# Mutating a minibinder along the strand edge of a CYTH domain

An isoleucine near the N-terminus of our target, a CYTH domain-containing protein from Bacillaceae, sits just where a loop becomes a strand. Our 89-residue minibinder gathers valine, phenylalanine, isoleucine and tyrosine side chains around it.

Target sequence: MQEIEIEFKNILNEKQYNQLREKWFNDQEPKKQTNYYFETDDFQLKNHQSALRIRKKNDQYIATLKQPRDEGLLETHDQLTDDEANQWFDNQVILKENIQKQLSPLNIDLDQINYKGELTTYRLEKSVNNFIVVLDYSRYNGVEDFELEIESPLYQEGKAFFEQILDEHNIEKQPSINKIQRFFNTLE

Starting binder: VSSVNVSFSPEQFRAVMPSPEQMREFRRRYEAAAGDPAGRAAVRQEAVDGQVEAALELIAPYDPTEAELRELLDDHLRYQLDGPWGGRQ

Predicted starting complex, target first:
Amino acid sequence: MQEIEIEFKNILNEKQYNQLREKWFNDQEPKKQTNYYFETDDFQLKNHQSALRIRKKNDQYIATLKQPRDEGLLETHDQLTDDEANQWFDNQVILKENIQKQLSPLNIDLDQINYKGELTTYRLEKSVNNFIVVLDYSRYNGVEDFELEIESPLYQEGKAFFEQILDEHNIEKQPSINKIQRFFNTLE
Amino acid sequence: VSSVNVSFSPEQFRAVMPSPEQMREFRRRYEAAAGDPAGRAAVRQEAVDGQVEAALELIAPYDPTEAELRELLDDHLRYQLDGPWGGRQ
């Protein structure tokens, strides 16, 4: 974990996504990942710089608490059985050992944490020279979005490659916000 | 403007971000500026100003400009001050 990672991101419309998918990914099947978000109705986790989710990947459910720490981001994980995850989805959120230890010192009404919904992402990625090209198709709250990501070991080389792709496909530079913010911005 | 993100190792993060003592003071000021986006931006700018030289030295092999580095540091400060909800726009 000794190298930095540089990422360039842009939202896409569906036509741009389809063009890039056909150009770079052809018959490759995307990998599916679903995030299930949890919060109190009055955003107590957010107000304590925290986010709580369950991620389903490879038929496993992992609960993750994200918090800032002195060395960057702290992620606290607890594996859930199918029955435990289903309890959380039914608004019976019973925190497990690791996450409860991190949340207990905070002045949060833990029994008010409830399920807010899901964000599913279908990800395509491949290596191209020194870059990783990523296409994300995400669905949440009755909307969908498409996103290009370029990962690069060098800033100027990555920027040049990213801008070349945007120019070739007539993609307007547009900021992307992180997926949790997109999810909650479109909730109800 | 497109979004750019840089991920640091724990050792790199400690080298380029304010110390824990400094961060406690910046967080206090940031909370006092709740509802004041310009005031919050000013707190982040001061924190960035204090870290730019060390961060440039660390990431010079990765070839960003100083202006690009300042934006990257600001994004990390948003994450540290606002949590997982903060970050590049």
């Amino acid at each position: 974990m000794q190298e930095i990672e540089i990422e360039f991101k842009n939202i896409l419309n569906e036509k741009q996504y389809n063009q890039l998918r056909e150009k770079w990914f052809n018959d490759q099947e995307p990998k599916k990942q679903t995030n299930y978000y949890f919060e109190t109705d009055d955003f107590q986790l957010k107000n304590h710089q925290s986010a709580l989710r369950i991620r389903k990947k490879n038929d496993q459910y992992i609960a993750t608490l994200k918090q800032p720490r002195d060395e960057g981001l702290l992620e606290t994980h607890d594996q859930l059985t199918d029955d435990e995850a289903n309890q959380w989805f039914d608004n019976q959120v019973i925190l497990k050992e690791n996450i409860q230890k991190q949340l207990s010192p905070l002045n949060i009404d833990l029994d008010q944490i409830n399920y807010k919904g899901e964000l599913t992402t279908y990800r395509l990625e491949k290596s191209v020279n020194n870059f990783i090209v990523v296409l994300d198709y995400s669905r949440y709250n009755g909307v969908e979005d498409f996103e290009l990501e370029i990962e690069s070991p060098l800033y100027q080389e990555g920027k040049a490659f990213f801008e070349q792709i945007l120019d070739e496909h007539n993609i307007e530079k547009q900021p992307s916000i992180n997926k949790i913010q997109r999810f909650f911005n479109t909730l109800e | 403007v497109s979004s750019v993100n840089v991920s640091f190792s724990p050792e790199q993060f400690r080298a380029v971000m304010p110390s824990p003592e400094q961060m406690r003071e910046f967080r206090r000021r940031y909370e006092a500026a709740a509802g004041d986006p310009a005031g919050r931006a000013a707190v982040r700018q001061e924190a960035v100003d204090g870290q730019v030289e060390a961060a440039l030295e660390l990431i010079a092999p990765y070839d960003p400009t100083e202006a690009e580095l300042r934006e990257l540091l600001d994004d990390h400060l948003r994450y540290q001050l606002d949590g997982p909800w903060g970050g590049r726009q």

All structures and binding outcomes here are computed, not measured.

That isoleucine is target I4. Beside it, the binder's strand pairs with target E5, E7 and K9. The binder's first helix meets the target loop from D70 to G72, and its fourth helix runs from target Y155 to L73. Each mutant builds on the best design so far, and its mutations carry forward only if the prediction improves.

## V to N at position 6, D to Q at position 82

Problem: Are these mutations predicted to harm or help the complex?

Solution: They harm it badly. Binder V6, on the strand, rests against target I4 and I6, while binder D82, in the fourth helix, only grazes target Q49. The mutant cannot be placed reliably. A polar amide probably suits those isoleucines poorly, but either mutation could contribute.

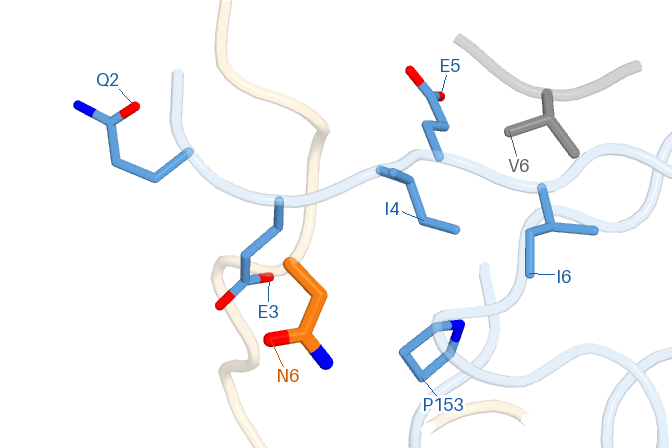
V to N at position 6, laid onto the earlier pose, with the old side chain gray, the new one orange and target residues including I4 and I6 blue. In every panel, a dashed line is a polar contact in that particular model; the text counts only contacts that most of the models share.

## N to R at position 5

Problem: Would the binder bind better or worse after N to R at position 5?

Solution: Worse, by prediction. Binder N5 pairs with target E7 through its backbone, and the mutant has no dependable pose. Arginine might seem a natural partner for glutamate, and the contacts do not explain the loss.

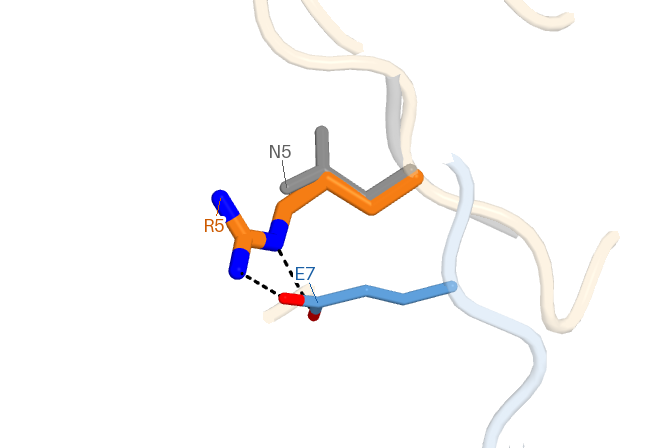
N to R at position 5, beside target E7.

## S to W at position 3, Y to F at position 62

Problem: Is this double mutant a worse binder than the best design so far?

Solution: Yes, it is predicted to bind far worse. Binder S3 pairs with target K9 and hydrogen bonds to the backbone of target S176. Binder Y62, in the third helix, touches target I4 and shares a backbone hydrogen bond with target Y155. The mutant's placement is uncertain, and we cannot separate the added bulk at 3 from the missing hydroxyl at 62.

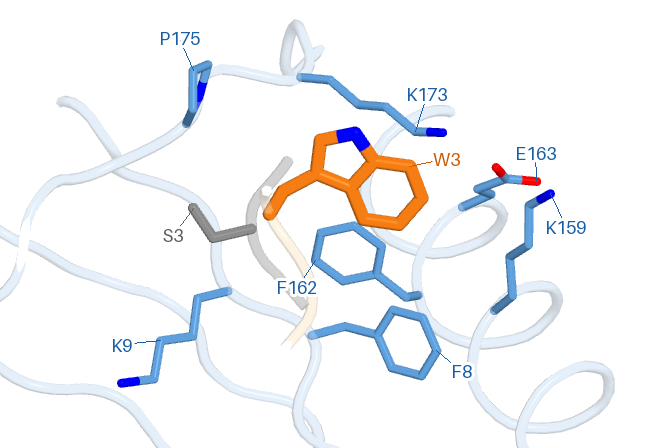
S to W at position 3, near target F8, K9, F162 and P175.

## F to L at position 13

Problem: Is it fair to say that F to L at position 13 outperforms the best design so far?

Solution: No, it is predicted to underperform. Binder F13, in the first helix, lies against target D70, E71 and G72. Leucine yields no convincing pose, perhaps because a flat ring covers this loop better than a smaller, branched side chain.

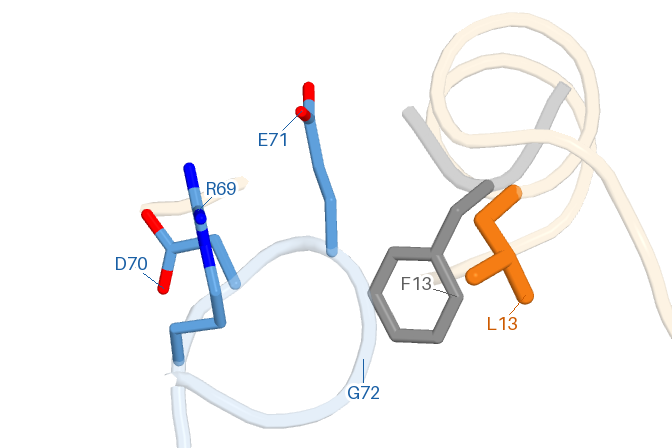
F to L at position 13, against target R69 through G72.

## Y to E at position 79

Problem: Is Y to E at position 79 harmful or helpful to the modelled complex?

Solution: Helpful, and it carries forward. Both side chains reach target L73 from the fourth helix. Binder R14 now touches target E71 and binder P84 touches target L73, though binder Q80 loses its hydrogen bond to target G72. Glutamate may suit the positive charge of nearby target K66, but no salt bridge appears.

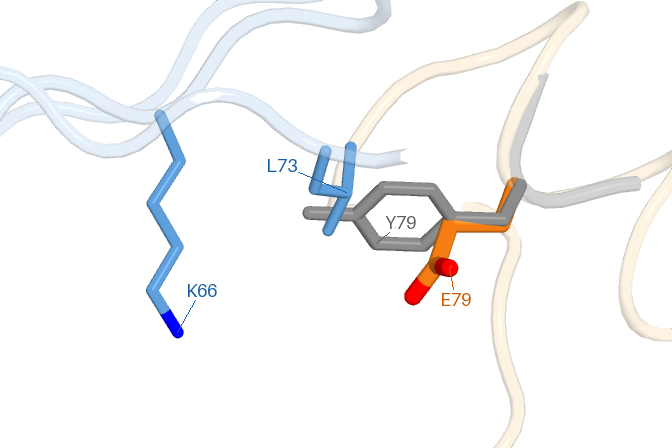
Y to E at position 79, with target K66 and L73.

## L to F at position 81

Problem: Should we expect better or worse binding after L to F at position 81?

Solution: Better, so F81 joins E79 in the best design so far. Either side chain at this fourth-helix position merely brushes target Q49, leaving the gain unexplained by contacts. The ring might improve packing within the binder.

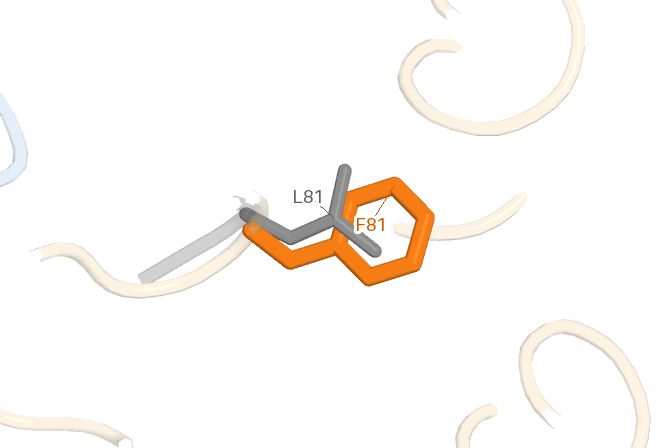
L to F at position 81, with no target residue close enough to draw.

## P to H at position 10

Problem: Does P to H at position 10 make a worse binder than the best design so far?

Solution: Yes, predicted binding is much worse. Binder P10, in the first helix, leans on target E71, and the mutant has no clear placement. Proline's rigid ring may help set the helix against the target loop in a way histidine cannot.

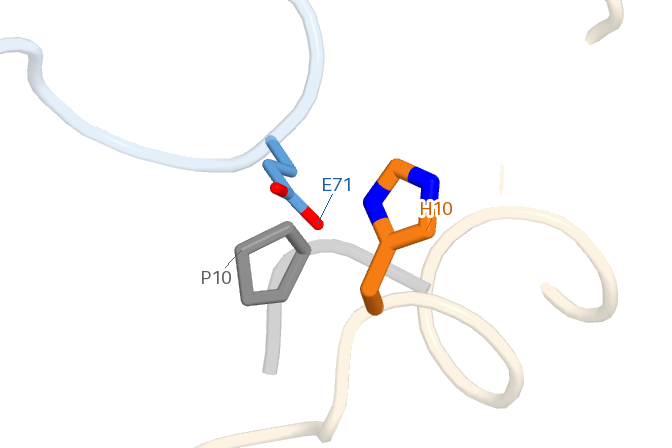
P to H at position 10, beside target E71.

## F to W at position 8

Problem: Can we say that F to W at position 8 outperforms the best design so far?

Solution: No, its predicted binding falls far short. Binder F8, in the loop after the strand, contacts target I4. Tryptophan gives no trustworthy pose, possibly because its larger ring crowds the side chains around that isoleucine.

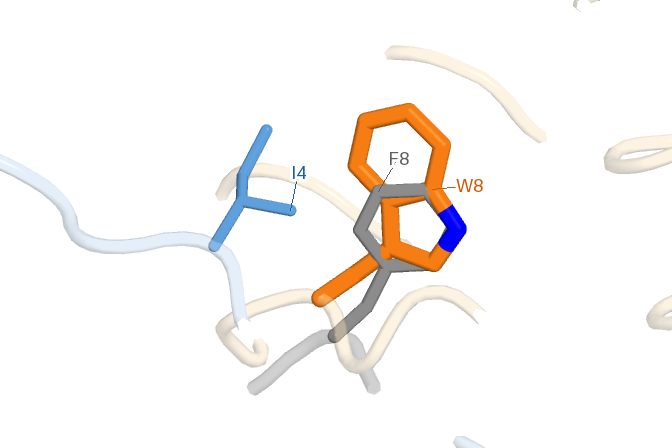
F to W at position 8, beside target I4.

## Y to K at position 62

Problem: Does Y to K at position 62 harm or help the computed complex?

Solution: It harms it severely. Binder Y62 sits against target I4, whereas the lysine mutant cannot be positioned with confidence. A flexible, charged chain is probably a poor substitute for a ring beside this hydrophobic residue.

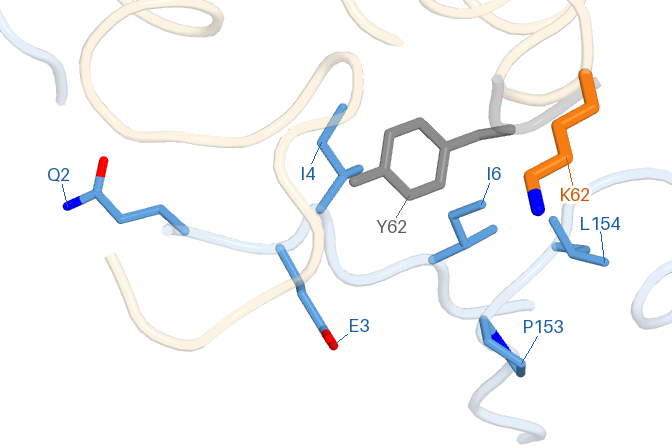
Y to K at position 62, laid onto the earlier pose near target I4, I6, P153 and L154.

## V to K at position 6

Problem: Would binding be better or worse after V to K at position 6?

Solution: Far worse, the prediction says, with no reliable pose. Binder V6 contacts target I4 and I6, and lysine would bring a charge into that greasy patch. Changed alone this time, the position appears to need a nonpolar side chain, which also fits the asparagine mutant.

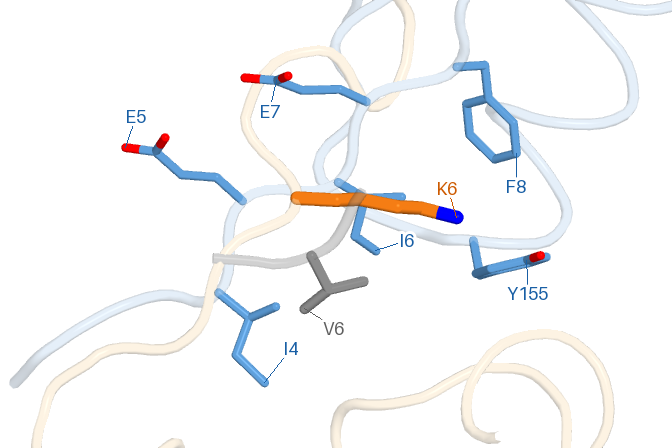
V to K at position 6, laid onto the earlier pose near target I4, I6, F8 and Y155.

## F to N at position 81

Problem: Is the binder worse after F to N at position 81?

Solution: Yes, it is expected to bind far worse. Binder F81 hardly reaches target Q49, yet the mutant has no settled placement. Phenylalanine beats both leucine and asparagine, suggesting that hydrophobic bulk here supports the binder's own structure.

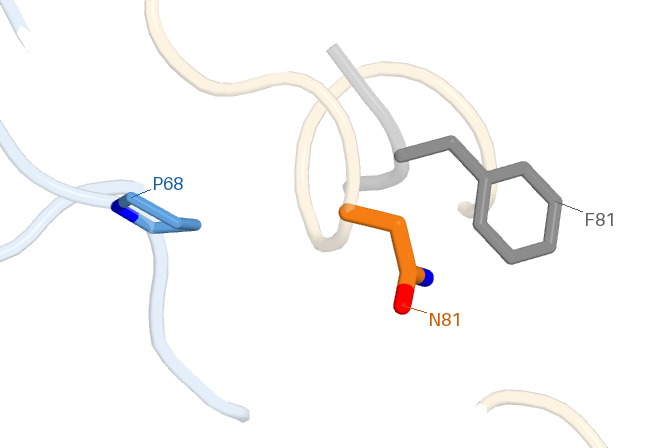
F to N at position 81, with target P68.

## E to D at position 79

Problem: Is it true that E to D at position 79 outperforms the best design so far?

Solution: No, it is predicted to underperform by a wide margin. Binder E79 lies against target L73, and aspartate leaves the pose unresolved. The charge is unchanged, so reach may matter, as may aspartate's weaker taste for helices.

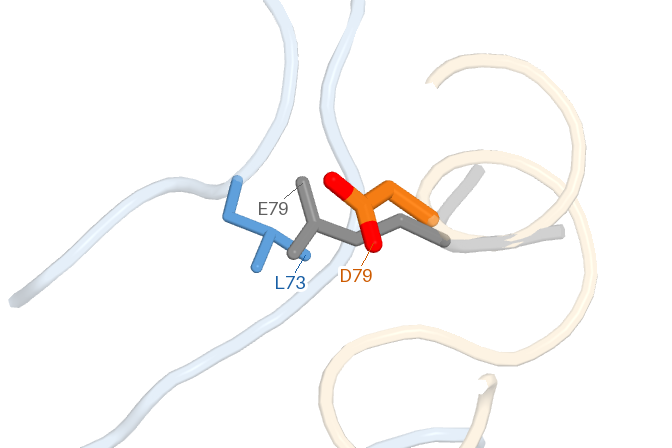
E to D at position 79, beside target L73.

## Y to A at position 62, Q to Y at position 89

Problem: Is this pair harmful or helpful to the predicted complex?

Solution: Very harmful. Binder A62 retains the contact with target I4 and the backbone bond to target Y155. The binder's last residue trades a glancing touch on target K9 for one on Q181. Elsewhere, binder R24 gains a salt bridge to target D70, and binder Q80 and W85 pick up target G72 and Q181, respectively.

However, binder V6 loses target I4, binder P10 loses target E71, and binder F13 loses target D70. Removing the ring may loosen this side of the interface, though the pair prevents assigning blame.

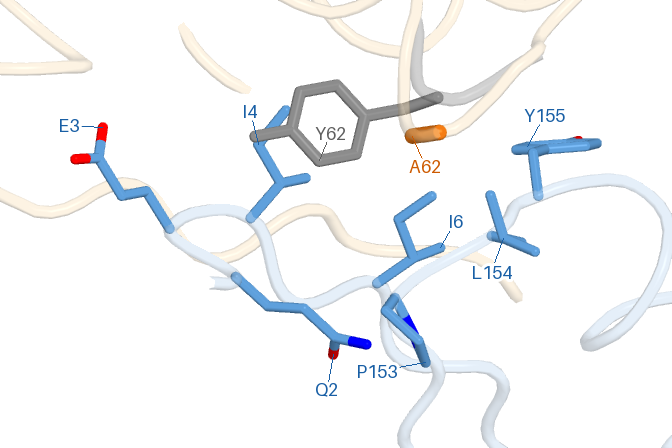
Y to A at position 62, near target I4, I6, L154 and Y155.

## Y to F at position 62

Problem: Would the binder bind better or worse with Y to F at position 62 alone?

Solution: Much worse, according to the prediction. Binder F62 keeps target I4 and adds L154, but loses the backbone bond to target Y155. Binder F8 also leaves target I4, binder P20 leaves target D70, and binder E68 loses its hydrogen bond to target Q156. Only a hydroxyl is missing, so that group probably helps seat the ring and its neighbours.

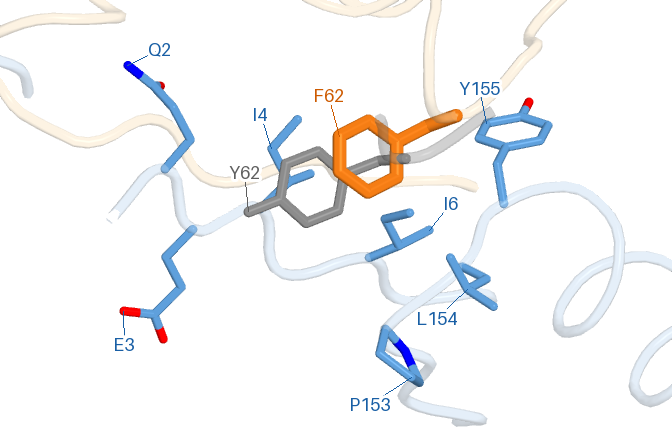
Y to F at position 62, near target I4, P153, L154 and Y155.

## L to I at position 72

Problem: Does L to I at position 72 leave a worse binder than the best design so far?

Solution: No, it is predicted to bind better, and the mutation stays. Binder L72, in the fourth helix, presses against target Y155, which isoleucine only skims in this model. Binder Q89 gains a contact with target N178. The branching may subtly adjust the helix, but the contacts offer no clear explanation.

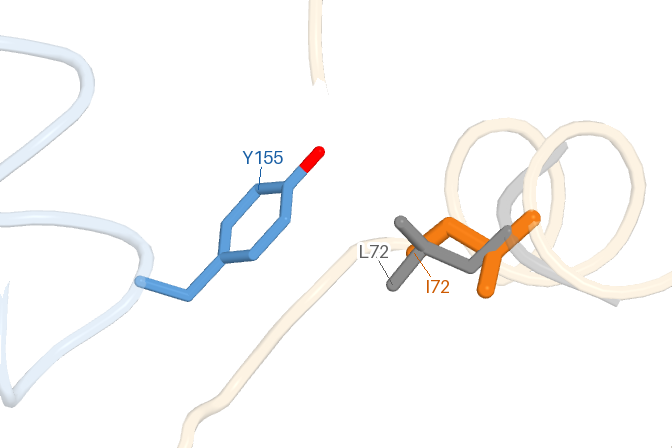
L to I at position 72, beside target Y155.

## F to S at position 13

Problem: Is it fair to say that F to S at position 13 beats the best design so far?

Solution: No, its computed binding is far poorer. Binder F13 covers target D70, E71 and G72, while serine just grazes the latter two. Binder P20 loses target D70 and binder Q89 loses target N178, although binder S3 gains target F162. As with leucine, the loop seems to miss the broad ring.

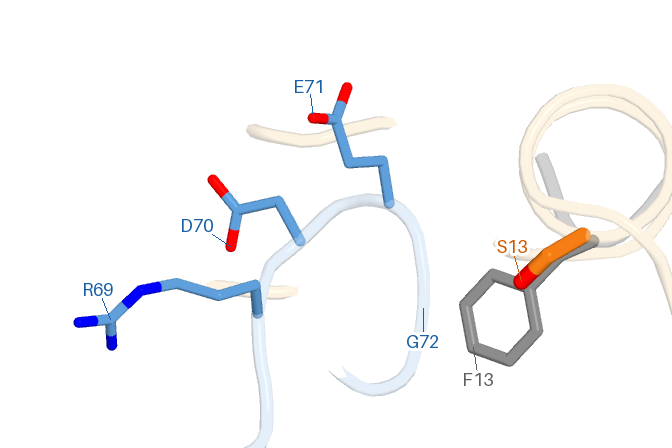
F to S at position 13, against target R69 through G72.

## F to Y at position 13, Y to K at position 62

Problem: Are these mutations expected to harm or help the complex?

Solution: They harm it greatly. In the best design so far, binder F13 covers target D70 to G72, while binder Y62 contacts target I4 and I6 and hydrogen bonds to the I4 backbone. The mutant has no credible pose. Lysine at 62 already fares very poorly alone, so we cannot judge tyrosine at 13.

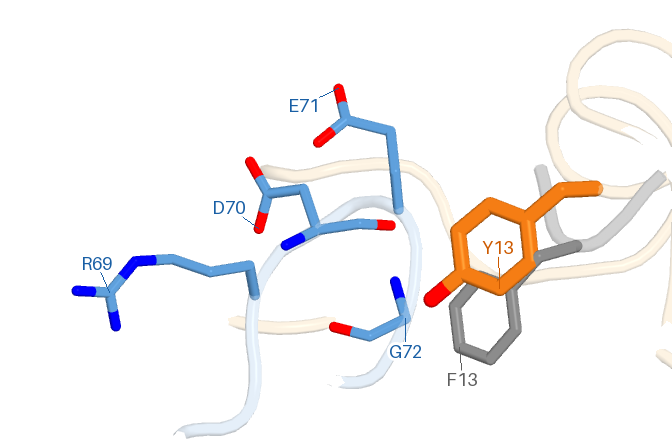
F to Y at position 13, laid onto the earlier pose beside target R69 through G72.

## D to H at position 82, R to P at position 88

Problem: Would the binder bind better or worse after these mutations?

Solution: Better, by prediction, and both are kept. Binder position 82 only brushes target Q49, before and after. Binder R88, in the tail, skims target S176 and N178, while proline has no consistent contact. Binder S3 now also nestles against target S176, and binder Q89 loses target N178. A stiffer tail or the removal of charges might help, but neither mutation can take the credit alone.

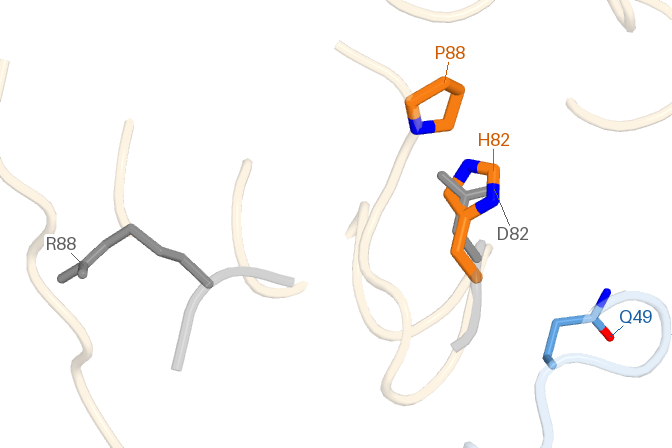
R to P at position 88 and D to H at position 82, with the old binder laid onto the new pose and target Q49 drawn.

## The resulting design

The best design overall is this last mutant: VSSVNVSFSPEQFRAVMPSPEQMREFRRRYEAAAGDPAGRAAVRQEAVDGQVEAALELIAPYDPTEAELREILDDHLREQFHGPWGGPQ

It carries L to I at position 72, Y to E at 79, L to F at 81, D to H at 82 and R to P at 88, and is predicted to bind far better than the start. In its confidently modelled interface, binder I72 rests on target Y155, binder S9 hydrogen bonds to target Q2, and binder R14 forms a salt bridge with target E71.

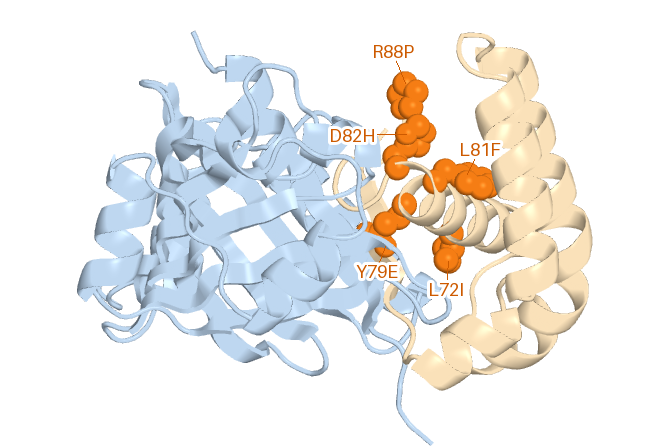
The whole final complex, with the target pale blue, the binder pale orange and side chains that differ from the start as orange spheres.

## What this target wants from a binder

The predictions favor a paired strand, with target I4 enclosed by a small nonpolar valine at binder position 6, phenylalanine at 8 and tyrosine, hydroxyl included, at 62. Against the target loop from D70 to G72, they favor proline at binder position 10 and a broad phenylalanine ring at 13. Binder W85 lies among target F43, K46, I180 and F184, though no mutant tests it.

Along the binder's fourth helix, they favor isoleucine at 72, glutamate at 79 and a hydrophobic ring at 81, plus histidine at 82 together with proline at 88 in the tail. They argue against arginine at 5, lysine at 6, tryptophan at 8, histidine at 10, smaller side chains at 13, aspartate at 79, asparagine at 81 and even the conservative swap to phenylalanine at 62.